# A nanobody against a DUF3846 domain-containing protein

The starting design is a 126-residue nanobody that meets its target, a DUF3846 domain-containing protein, mainly through the CDR2 and CDR3 loops.

Target sequence: MSTTCTALVIPARLGDALKTVALEATTNTLQQLVGGHLESVSRGDWHVYLNAEGHLMNLPANIRAAQLIREAGLDLSDAARGTAVFLGRTERGGEADVPEHLLRRAAEMFGSPLAA

Starting nanobody: QVQLVESGGGLVQAGGSLRLSCAVSGRTSSIGLMGWFRQAPGKEREFVAGIFWNVPASYVADSAKGRFTISRDNAKNSVYLQMDSLKPEDTALYYCAASRFSNIALIDDEGAYGYWGQGTQVTVSS

Residues are numbered sequentially along each chain, without an antibody numbering scheme. All structures and binding outcomes here come from computation, not measurement.

The nanobody's CDR2 rests on a target helix carrying Asn28, Thr29, Gln32 and Leu33, and forms backbone hydrogen bonds with the target's Ala22 and Glu24. CDR3 covers the target's Val9, Pro11, Asp16, Lys19 and Val21, while framework Lys65 hydrogen-bonds to target Thr20. Each candidate carries one nanobody mutation and is compared with the current lead, initially this starting design.

## CDR2 along the helix and strand

Q: What happens on mutating valine 55 to serine?

A: Predicted affinity is much lower. Val55 nestles against the target's Asn28, Thr29 and Gln32, whereas the serine candidate has no reliable pose. Although those helix residues are polar, their carbon atoms probably offer a surface better suited to valine's methyl groups than to a hydroxyl.

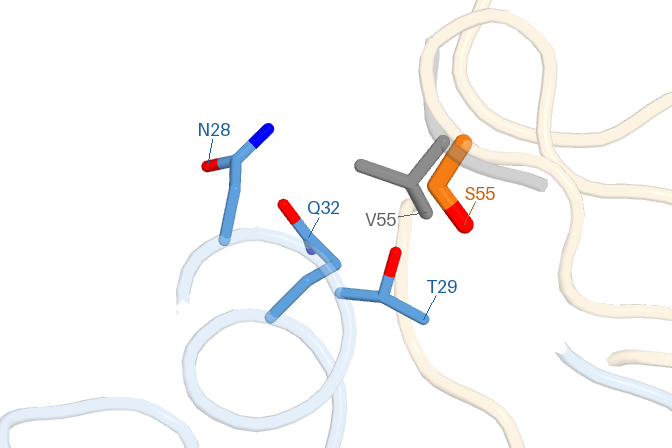
Valine 55 (gray) to serine (orange), overlaid on the earlier pose, with target Asn28, Thr29 and Gln32 in blue. Here and below, any dashes link polar atoms that lie close in one sampled model; the description keeps to bonds found in a majority of the models.

Q: How about valine 55 to alanine?

A: This candidate comes out behind in the prediction. Alanine still touches the target's Thr29 and Gln32 but no longer Asn28. Elsewhere, the nanobody's Asn54 gains a backbone hydrogen bond to Asn28, and its Tyr59 loses contact with target Thr20. A lone methyl seems to fill the site only partly.

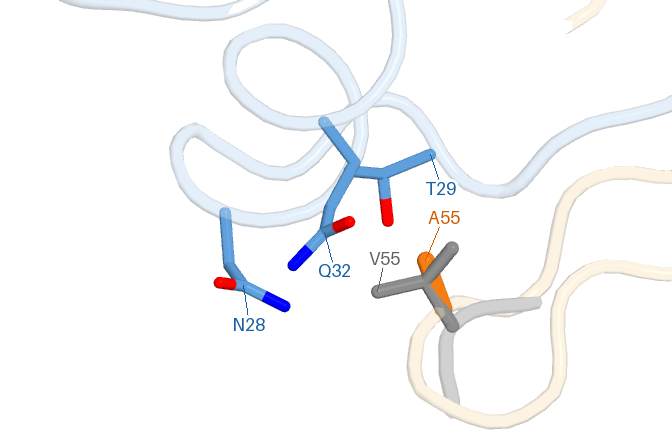
Valine 55 to alanine, beside target Asn28, Thr29 and Gln32.

Q: What does changing phenylalanine 52 to asparagine do?

A: The modelled interface deteriorates sharply. The phenyl ring lies against the target's Gln32 and Leu33, and with asparagine the complex cannot be placed with confidence. A small polar amide is probably a poor cover for the hydrophobic leucine.

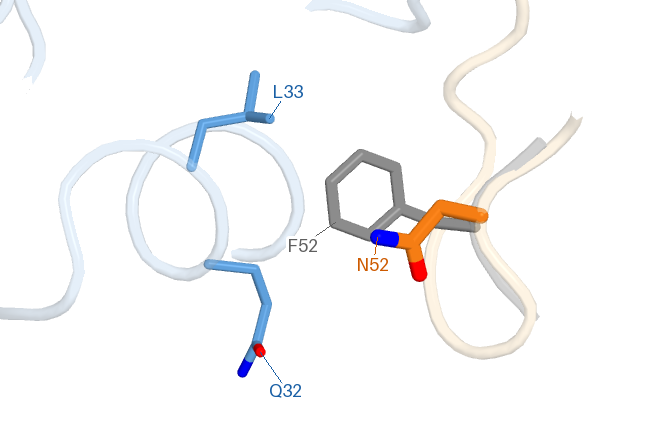
Phenylalanine 52 to asparagine, with target Gln32 and Leu33.

Q: How does alanine 57 to leucine fare?

A: It is predicted to diminish binding greatly. Ala57 only grazes the target's Val21, Ala22, Leu23 and Thr29, and leucine yields no dependable pose. Light contact need not mean spare room: a larger side chain may push the two backbones apart.

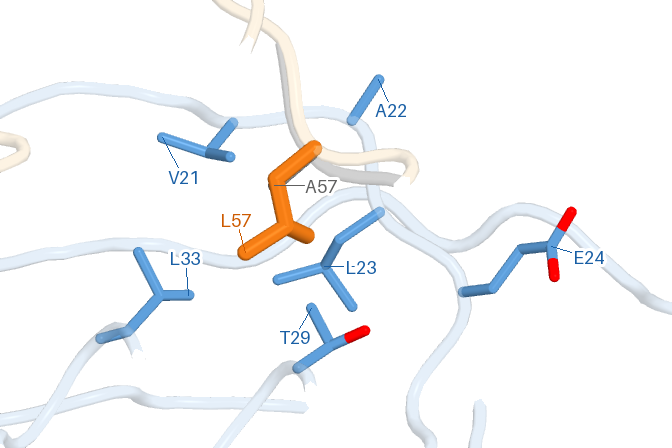
Alanine 57 to leucine, overlaid on the earlier pose near target Val21, Ala22, Leu23 and Thr29.

Q: And serine 58 to glycine?

A: The candidate is far inferior by the score. The backbone hydrogen bond to target Ala22 survives, but the nanobody shifts its pose. Glycine is flexible and a poor strand former, so it may loosen this stretch of CDR2.

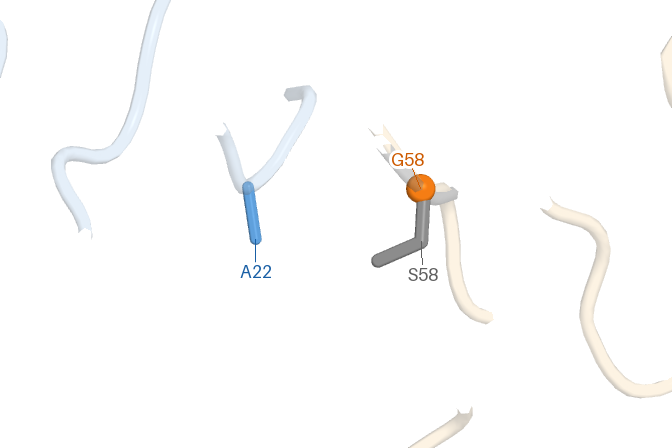
Serine 58 to glycine, next to target Ala22.

Q: What follows from proline 56 to aspartate?

A: Predicted affinity is lower. Aspartate keeps proline's backbone hydrogen bond and packing with target Glu24, but brings a negative charge close to that glutamate. Repulsion plausibly contributes, as may the cost of drawing a charged group away from water.

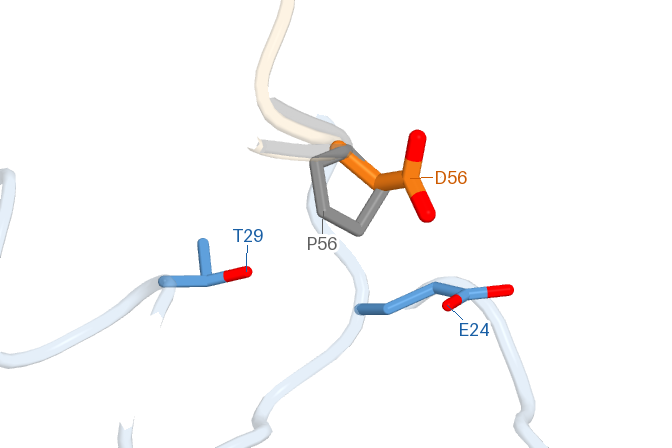
Proline 56 to aspartate, with target Glu24 and Thr29.

## The target strand from Lys19 to Ala22

Q: In CDR3, what is the effect of aspartate 108 to tyrosine?

A: The candidate falls far behind in the prediction. Asp108 forms a salt bridge with target Lys19, and the tyrosine version finds no convincing pose. A neutral ring cannot replace the negative charge, and its bulk may also be hard to accommodate.

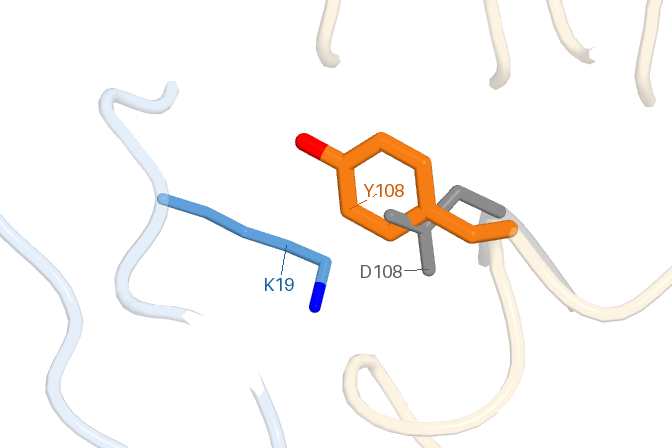
Aspartate 108 to tyrosine, overlaid on the earlier pose beside target Lys19.

Q: Back in CDR2, what about serine 58 to methionine?

A: The modelled interface improves. Methionine preserves the backbone hydrogen bond to target Ala22 and also packs against that residue. The longer, nonpolar side chain probably covers surface that serine leaves bare. This candidate becomes the current lead.

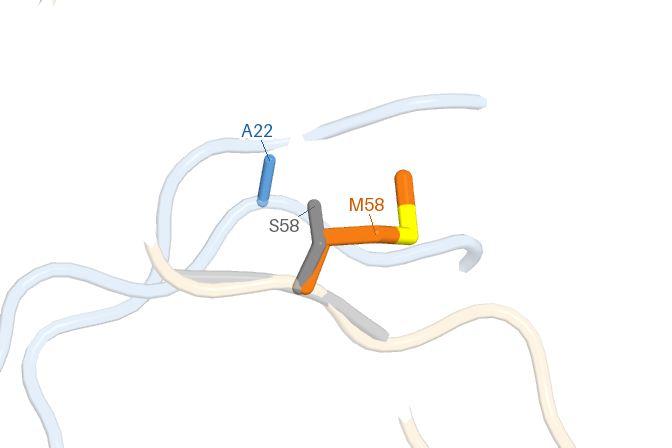
Serine 58 to methionine, alongside target Ala22.

Q: With Met58 in place, how does tyrosine 59 to arginine compare?

A: Predicted affinity drops steeply. Tyr59 leans on the target's Lys19 and Thr20, while arginine leaves the docking uncertain. Losing the ring and putting a positive charge near the lysine could both be responsible.

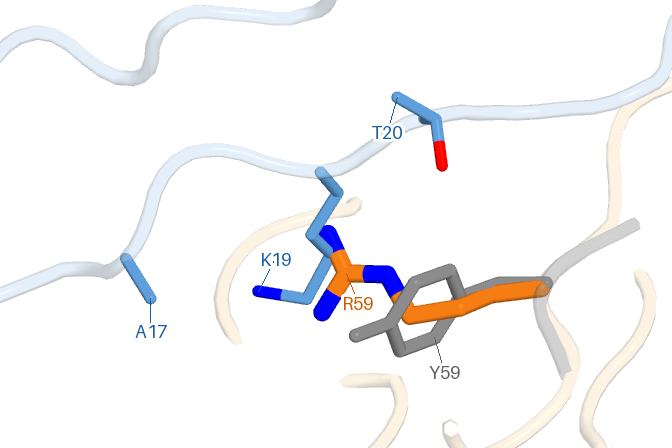
Tyrosine 59 to arginine, overlaid on the earlier pose near target Lys19 and Thr20.

## CDR2 and CDR3 across the site

Q: What comes of proline 56 to leucine?

A: This mutation is predicted to boost binding. Like proline, leucine packs against target Glu24 and hydrogen-bonds to it through the backbone, so the contacts do not explain the gain. A larger nonpolar surface may help. Leu56 joins Met58 in the current lead.

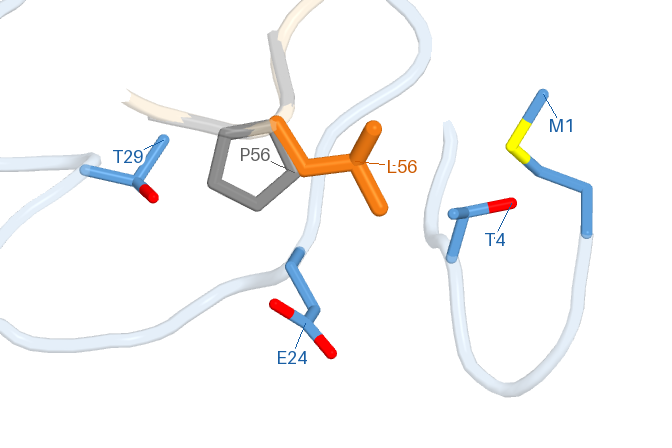
Proline 56 to leucine, with target Met1, Thr4, Glu24 and Thr29.

Q: What does serine 102 to glycine do in CDR3?

A: Predicted affinity is essentially unchanged. Serine hydrogen-bonds to target Gln32, and glycine does so through its backbone, which suggests that the hydroxyl is dispensable. The current lead keeps Ser102.

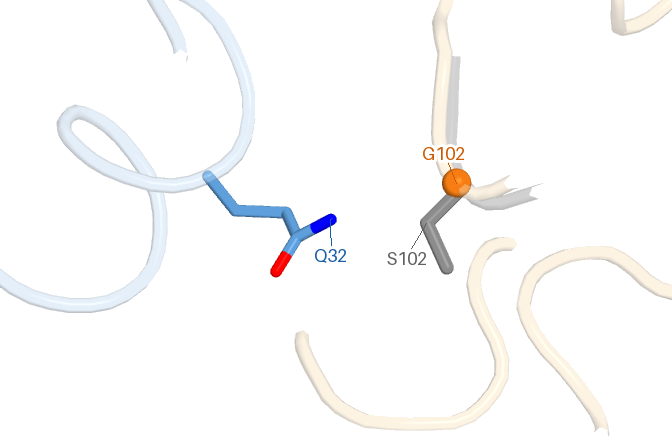
Serine 102 to glycine, near target Gln32.

Q: How does methionine 58 to tyrosine turn out?

A: It comes out ahead in the prediction. Tyrosine retains both the backbone bond and the packing with target Ala22, while the nanobody's Ile104 loses contact with target Lys19. No new contact accounts for the result, though a flat ring may sit better along the strand. The current lead now carries Leu56 and Tyr58.

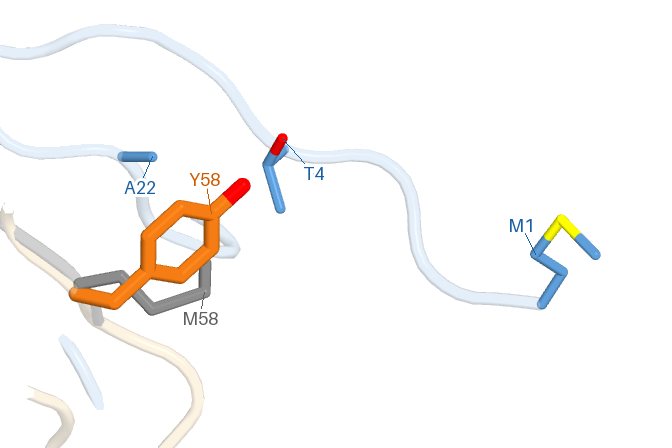
Methionine 58 to tyrosine, with target Met1, Thr4 and Ala22.

Q: What happens with leucine 56 to lysine?

A: The candidate is inferior by the score. In the current lead, Leu56 touches target Thr4 as well as Glu24. Lysine keeps the Glu24 packing and backbone bond and adds a salt bridge to it, but gives up Thr4. Since both charges tried here fare worse, nonpolar packing appears to matter more than charge pairing.

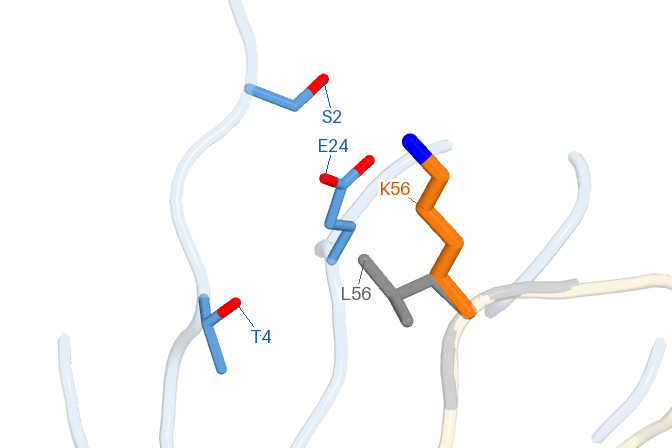
Leucine 56 to lysine, near target Ser2, Thr4 and Glu24.

Q: And isoleucine 104 to aspartate, in CDR3?

A: The modelled interface deteriorates badly. Ile104 sits against the target's Val9 and Val21, and no trustworthy pose emerges with aspartate. Burying a carboxylate against these valines would probably strip away its water without supplying polar partners.

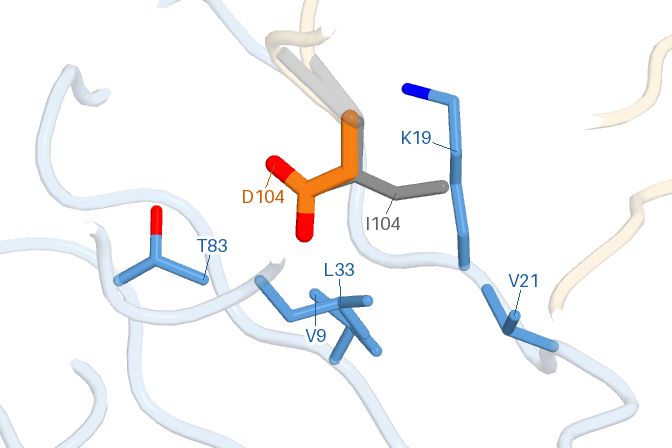
Isoleucine 104 to aspartate, overlaid on the earlier pose among target Val9, Lys19, Val21 and Leu33.

Q: How does valine 55 to asparagine compare in CDR2?

A: It is predicted to diminish binding severely. Valine's fit against the target's Asn28, Thr29 and Gln32 gives way to an unresolved pose. Asparagine is near valine in size, so this result, together with serine and alanine, suggests that the site needs nonpolar character as well as volume.

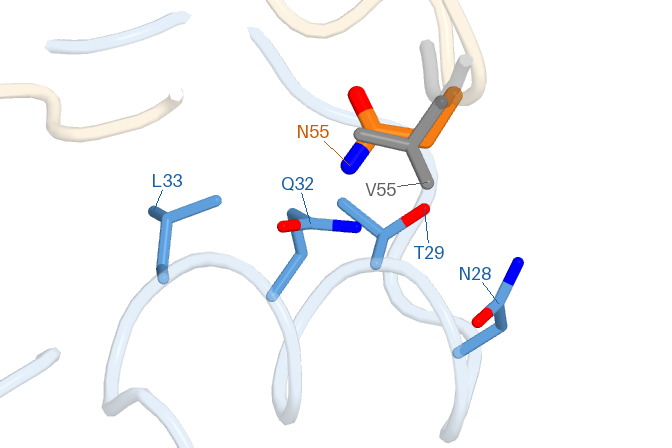
Valine 55 to asparagine, overlaid on the earlier pose by target Asn28, Thr29, Gln32 and Leu33.

## The whole interface

The best design overall combines proline 56 to leucine with serine 58 to tyrosine, the latter reached by way of methionine. Its predicted affinity is much higher than the starting design's, and its interface is modelled with confidence.

Final nanobody: QVQLVESGGGLVQAGGSLRLSCAVSGRTSSIGLMGWFRQAPGKEREFVAGIFWNVLAYYVADSAKGRFTISRDNAKNSVYLQMDSLKPEDTALYYCAASRFSNIALIDDEGAYGYWGQGTQVTVSS

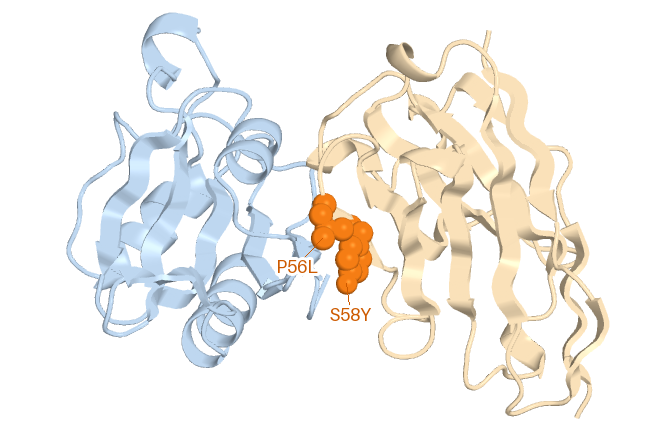
The final complex, with the target pale blue, the nanobody pale orange and the changed side chains as orange spheres.

The predictions favor nonpolar side chains against the target's helix and hydrophobic patch: the nanobody's Phe52 on Gln32 and Leu33, its Val55 on Asn28, Thr29 and Gln32, and its Ile104 on Val9 and Val21. Along CDR2, they favor backbone pairing with target Ala22 and Glu24, with leucine at 56, a small residue at 57 and a large one at 58, where tyrosine does best of those tried. At target Lys19, they favor the ring of the nanobody's Tyr59 and the negative charge of its Asp108.

The changes to avoid, by these predictions, are polar replacements at nanobody positions 52, 55 and 104, shrinking 55, either charge at 56, bulk at 57, glycine at 58, arginine at 59 and loss of the acid at 108.